Q: The target is CB1 cannabinoid receptor-interacting protein 1 from Daphnia: MGSFRLTLSLHKEPDNKPVFCKVDGQRFAQPRTVKFLADSKYRVDVNIRPAKTVRGIAVMEKSLEVTDNSSKLEDENASSYSAQFQLDNLQPSKKGQRESVSLHVKVNTFTTTLQIKIYKANSTQHCDWGTTVHSIEYECHTDQQNNSIKIVKDTFR

The starting minibinder is: PPNMTPREREIEALRRRIAFLKNIADEIDEVEPGSGEGPYGNLSAAQAKALEAMVKAEVARLEAELARVEAQ

In silico complex, binder last:
Amino acid sequence: MGSFRLTLSLHKEPDNKPVFCKVDGQRFAQPRTVKFLADSKYRVDVNIRPAKTVRGIAVMEKSLEVTDNSSKLEDENASSYSAQFQLDNLQPSKKGQRESVSLHVKVNTFTTTLQIKIYKANSTQHCDWGTTVHSIEYECHTDQQNNSIKIVKDTFR
Amino acid sequence: PPNMTPREREIEALRRRIAFLKNIADEIDEVEPGSGEGPYGNLSAAQAKALEAMVKAEVARLEAELARVEAQ
Repeated sequence: MGSFRLTLSLHKEPDNKPVFCKVDGQRFAQPRTVKFLADSKYRVDVNIRPAKTVRGIAVMEKSLEVTDNSSKLEDENASSYSAQFQLDNLQPSKKGQRESVSLHVKVNTFTTTLQIKIYKANSTQHCDWGTTVHSIEYECHTDQQNNSIKIVKDTFR
Repeated sequence: PPNMTPREREIEALRRRIAFLKNIADEIDEVEPGSGEGPYGNLSAAQAKALEAMVKAEVARLEAELARVEAQ
């Protein structure tokens, strides 16, 4: 009780290509912008240490079908889940603009907001450019007063 | 940081230059050609595309150099 690490990974399906980001520094609300291609399917992987039961994953307020991959791990003190989501019907971001995507992981309550840019479906040369995002690691503390989770640090890897 | 070896300094310098140029390529794409805004806004669409391609080519060259140095 008290602390745990939650690690997110994002990959474009079906080729399992990791997402890329641009380092924006202090120009926007977050220092890094994760790149998504419009009309594309993505997989979010959630890895938690020590192990916790995830009851759900939602992206952009849409609950997703969750696959429990924890049995594939050799470490019983870790859990692994995945879910797929699509960016259908979202407009590409305008040049110079950033958007926000909410992500919820129902392990108690974990919530984060990603700063993103959505590229036109034919703009892979820009979407697949920048820094590869292998994972985003969140150091989390349980706040017992509010029965909630506080993110104390996030690190792009 | 602690004292770095010459090899470690070369690796760090290459990584920094690569990161800088990758960001430049993205900045070119963030500006509408011909808008007059920012350092790339006065470029035509053809000029912006050519500059972006040149920057990406230099990144590729530096990435190959970094891989070579890391393999030493």

All structures and binding effects here are computed estimates, untested by experiment.

On the binder's first helix, K22 contacts target W129 and G130, N23 hydrogen-bonds to target K22, and D29 meets target K95 and H126. Are K22A, N23M and D29W together likely to hurt binding?

A: Yes, the predicted loss is large, and no reliable pose emerges. Removing several polar contacts may explain it, but no single swap can be blamed.

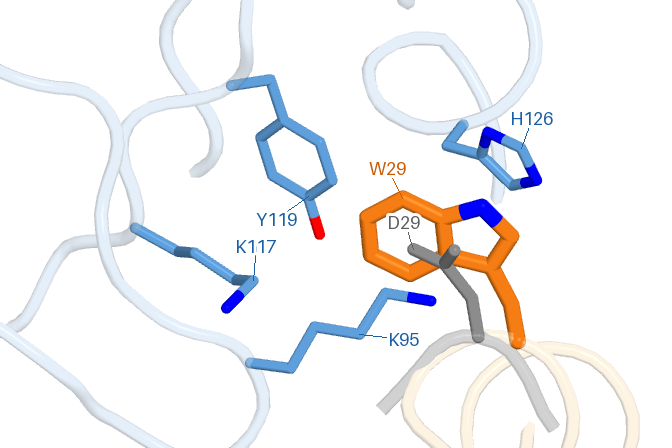
D29W near target K95, K117, Y119 and H126, with the old side chain gray, the new one orange and target residues blue. These views use one predicted model apiece and draw its polar contacts as dashes; only those that persist from model to model count as bonds in the text.

Q: Binder A25, on the same helix, rests against target W129. Where does A25P stand relative to the start?

A: Ahead in predicted binding, so it becomes the baseline. Proline still meets W129, and its compact ring may fit better there. Binder E52 also gains packing against target H126, while binder E30 loses its packing against target K117.

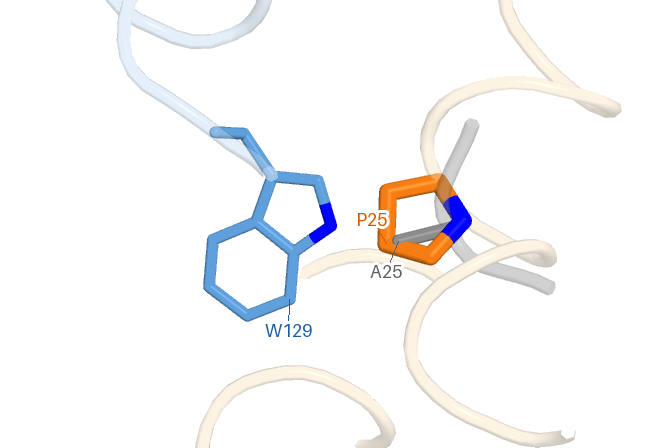
A25P beside target W129.

Q: Binder E27 pairs with target K22 and R27, close to target D24. Binder E30 bonds to target G96, R98 and K117, and K56, on the second helix, contacts target Q125 and W129. Will E27D, E30D and K56R strengthen binding?

A: Yes, binding is predicted to strengthen, making this the baseline. D27 keeps both salt bridges without crowding the like-charged D24. D30 adds a bridge to target R27 and a backbone-to-backbone bond with G96, while R56 keeps lysine's contacts. Shorter acids may suit this basic patch, though no swap is isolated.

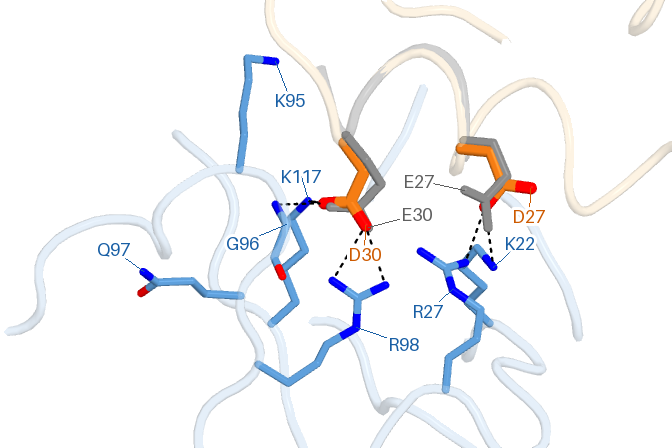
E30D and E27D among target K22, R27, G96, R98 and K117.

Q: Binder D29 has a salt bridge and a backbone hydrogen bond to target K95, and leans on target H126. What happens to affinity with D29N?

A: Predicted affinity holds steady, and the baseline stays. Asparagine loses only the salt bridge, suggesting that this charge is dispensable.

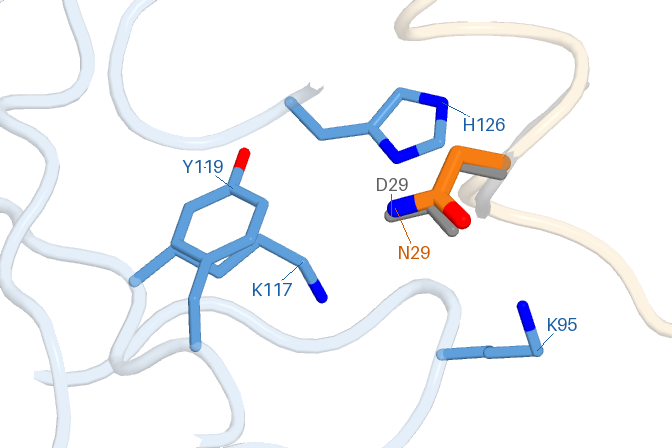
D29N near target K95 and H126.

Q: On the binder's second helix, E52 hydrogen-bonds to target H126 and lies against it. Is E52T likely to hurt?

A: No, modelled binding stays about the same, and E52 is kept. Threonine makes no lasting target contact, so the glutamate's contacts probably contribute little.

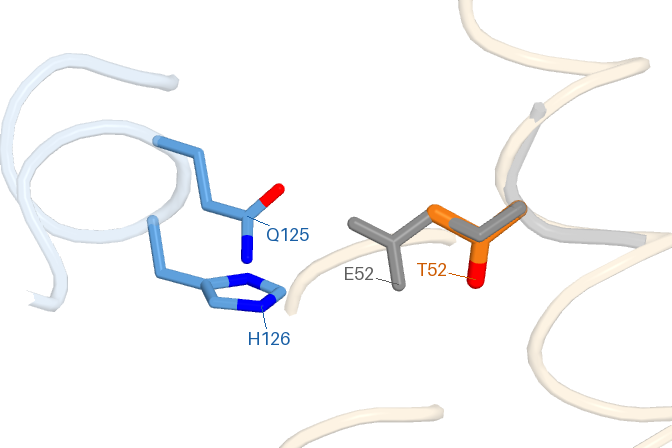
E52T near target Q125 and H126.

Q: Back at binder D29, beside target K95 and H126, where does D29E stand?

A: Level in the predictions, so D29 stays. Glutamate keeps those contacts and adds a salt bridge to target K117, which brings no evident benefit.

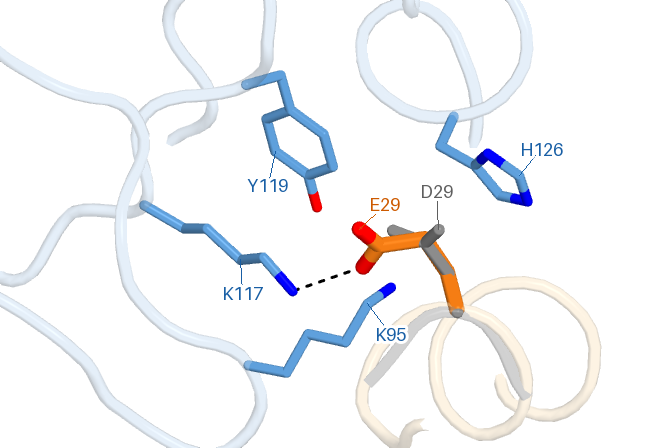
D29E near target K95, K117 and H126.

Q: Binder K22 contacts target W129 and G130, loop residue E32 touches target K95, and E52 meets target H126. Will K22F, E32A and E52R tighten binding?

A: No, predicted binding is far weaker. F22 lies against W129 and G130 but loses the hydrogen bond to G130's backbone. A32 only grazes K95, and R52 touches H126 without hydrogen bonding. The lost G130 bond or the positive charge at 52 could be responsible.

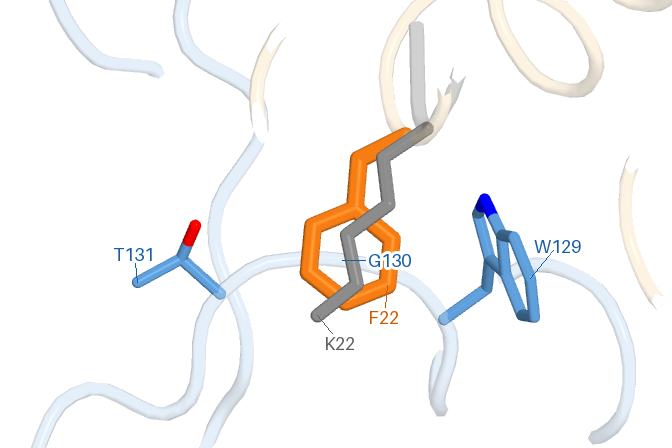
K22F beside target W129, G130 and T131.

Q: What happens to affinity when binder E32, resting on target K95, takes the single swap E32Y?

A: Computed affinity is about the same, and the baseline stands. Tyrosine also rests on K95, so this contact seems not to need an acid.

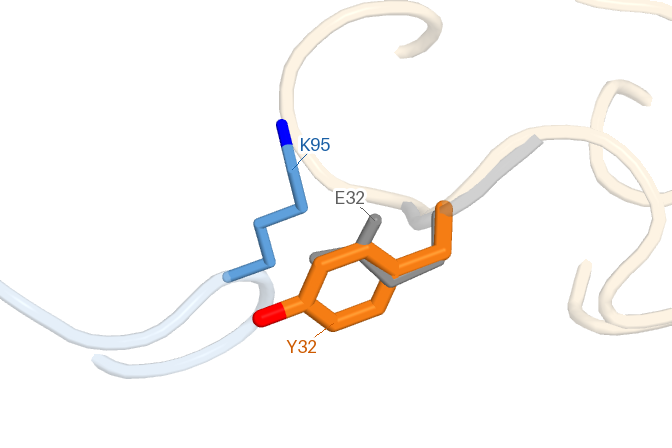
E32Y beside target K95.

Q: Binder K22 sits by target W129 and G130, E32 by target K95, and E52 by target H126. Are K22D, E32G and E52K likely to hurt?

A: Yes, severely in the prediction, and the mutant has no dependable pose. Two charge reversals and a more flexible loop are plausible causes that cannot be separated here.

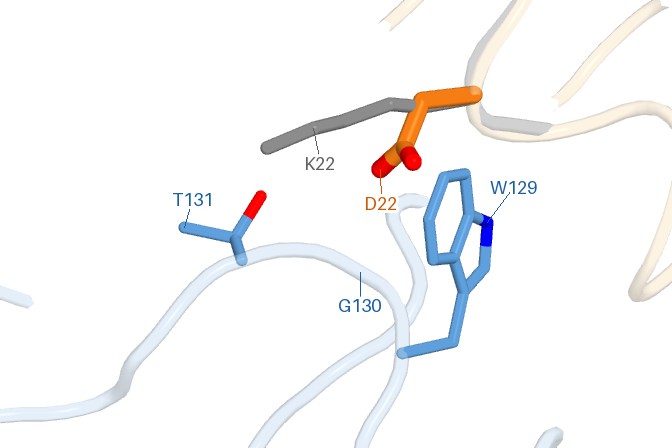
K22D overlaid on the baseline pose, near target W129, G130 and T131.

Q: Binder N23 bonds to the backbone of target V23, P25 touches target W129, and D26 meets target K22 and K35. Where does a mutant with N23W, P25V and D26T stand?

A: Far behind the baseline in predicted binding, with no trustworthy placement. Added bulk, the missing proline or the loss of the acid facing K35 might each contribute.

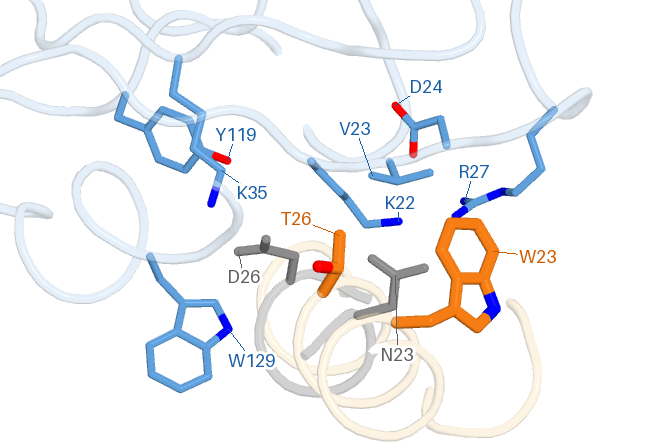
N23W and D26T overlaid on the baseline pose, near target K22, V23, K35 and W129.

Q: With binder P25 lying against target W129, will P25L alone make binding stronger?

A: No, it is predicted to be much weaker. Leucine still touches W129, so the contacts don't explain the drop. Proline's compact shape or backbone constraint may matter.

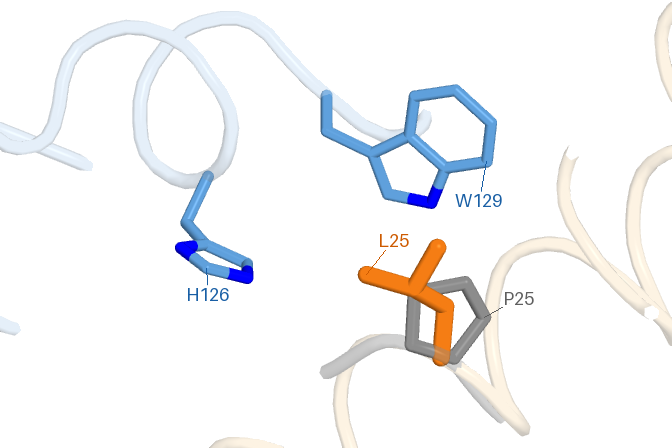
P25L near target H126 and W129.

Q: What does E32W, at the binder's loop contact with target K95, do to affinity?

A: Expected affinity holds, and E32 stays. Tryptophan lies against K95 too, suggesting room for bulk but no reward for it.

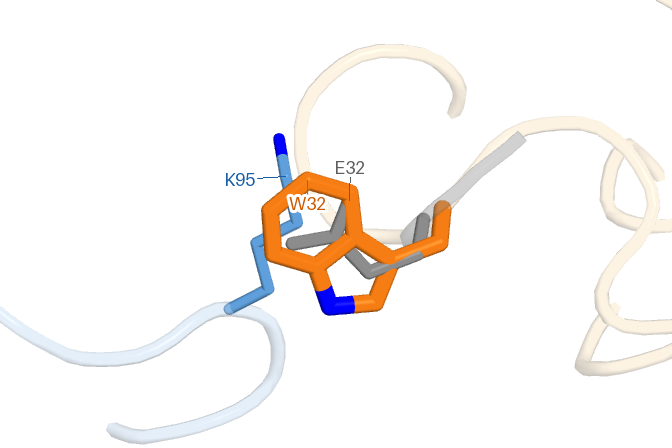
E32W beside target K95.

Q: Binder D29 bonds to target K95 and touches target H126. Is D29P likely to hurt?

A: Yes, modelled binding weakens. Proline keeps the H126 contact but loses both bonds to K95, and binder D30 loses its bridge to target R27. Since D29N sheds the charge harmlessly, backbone distortion is the likelier cause.

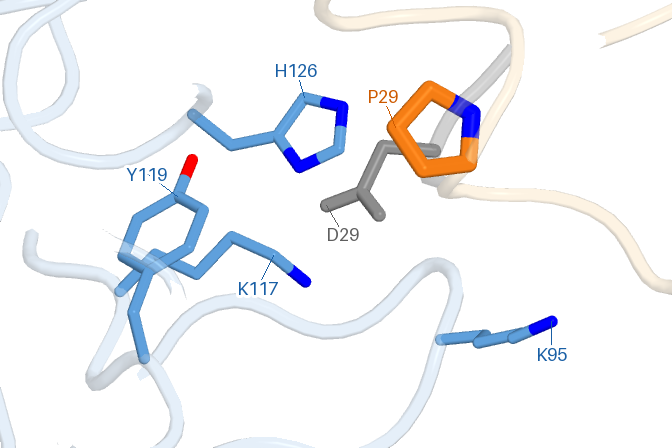
D29P near target K95 and H126.

Q: E32R reverses the binder's charge next to target K95. Where does that mutant stand?

A: Level in predicted binding, leaving the baseline unchanged. Arginine hardly reaches K95, which suggests that this contact is minor.

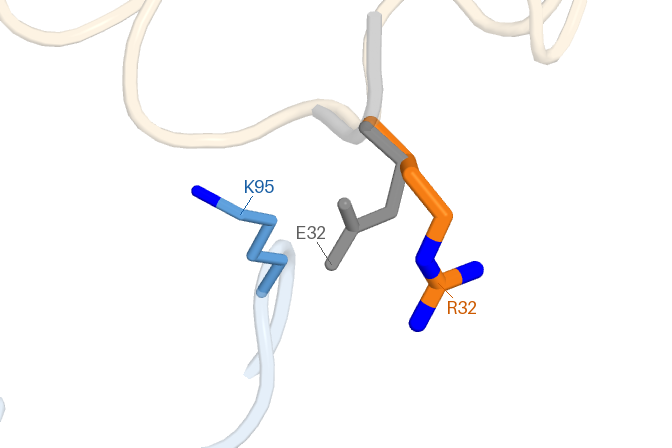
E32R beside target K95.

Q: Binder D30 bridges to target R27, R98 and K117 and hydrogen-bonds to target G96. Will D30K engage the target more strongly?

A: No, far less strongly by prediction, and no convincing pose appears. The three basic residues probably repel lysine.

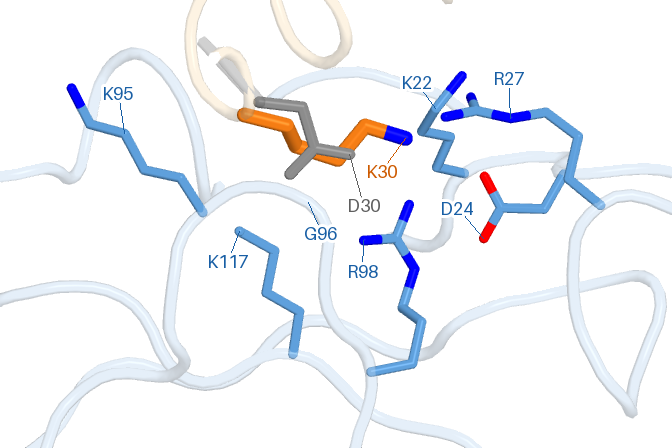
D30K among target R27, G96, R98 and K117.

Q: Binder D26 lies against target K22 and forms a salt bridge with target K35. What happens to affinity with D26W?

A: Predicted affinity falls sharply. Tryptophan finds no stable contact, and the interface shifts. Binder K22 loses its bond to target G130, P25 leaves target W129, and D29 loses its backbone bond to target K95. New contacts from binder N23 to target V23 and T131, and from binder D29 to target Y119, apparently cannot compensate. The site probably needs a small acid.

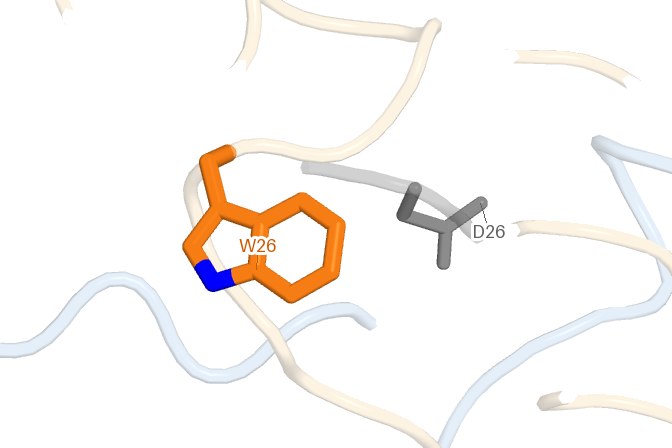
D26W, with the old binder overlaid on the new pose.

Q: Which design comes out best overall?

A: The one carrying A25P, E27D, E30D and K56R, which has a confidently modelled interface and is predicted to bind far better than the start: PPNMTPREREIEALRRRIAFLKNIPDDIDDVEPGSGEGPYGNLSAAQAKALEAMVRAEVARLEAELARVEAQ

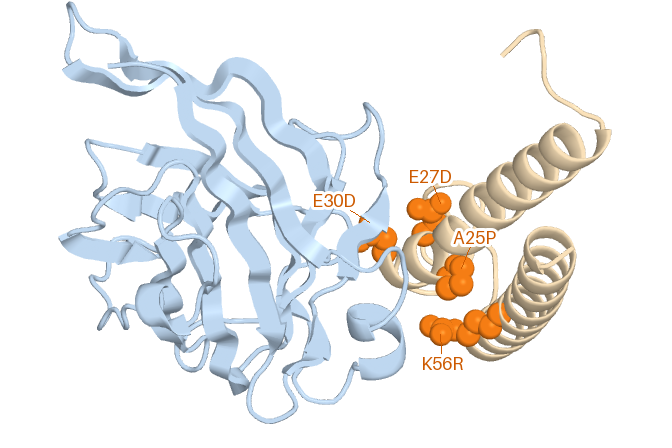
The final complex, with the target pale blue, the binder pale orange and side chains changed from the start as orange spheres.

Q: What does this target want from a binder?

A: The predictions favor short acids at binder positions 26, 27 and 30, facing target K22, R27, K35, R98 and K117. They also favor surrounding target W129 with binder K22, P25, R56 and V59, with K22 and R56 hydrogen-bonding to the target's backbone. The case for binder K22, D27 and R56, and for aspartate over glutamate at 30, rests on combined swaps.

Binder position 32 tolerates aromatic or basic residues, 29 accepts asparagine or glutamate, and 52 accepts threonine, all without predicted gain. The predictions argue against leucine at 25, tryptophan at 26, proline at 29 and lysine at 30.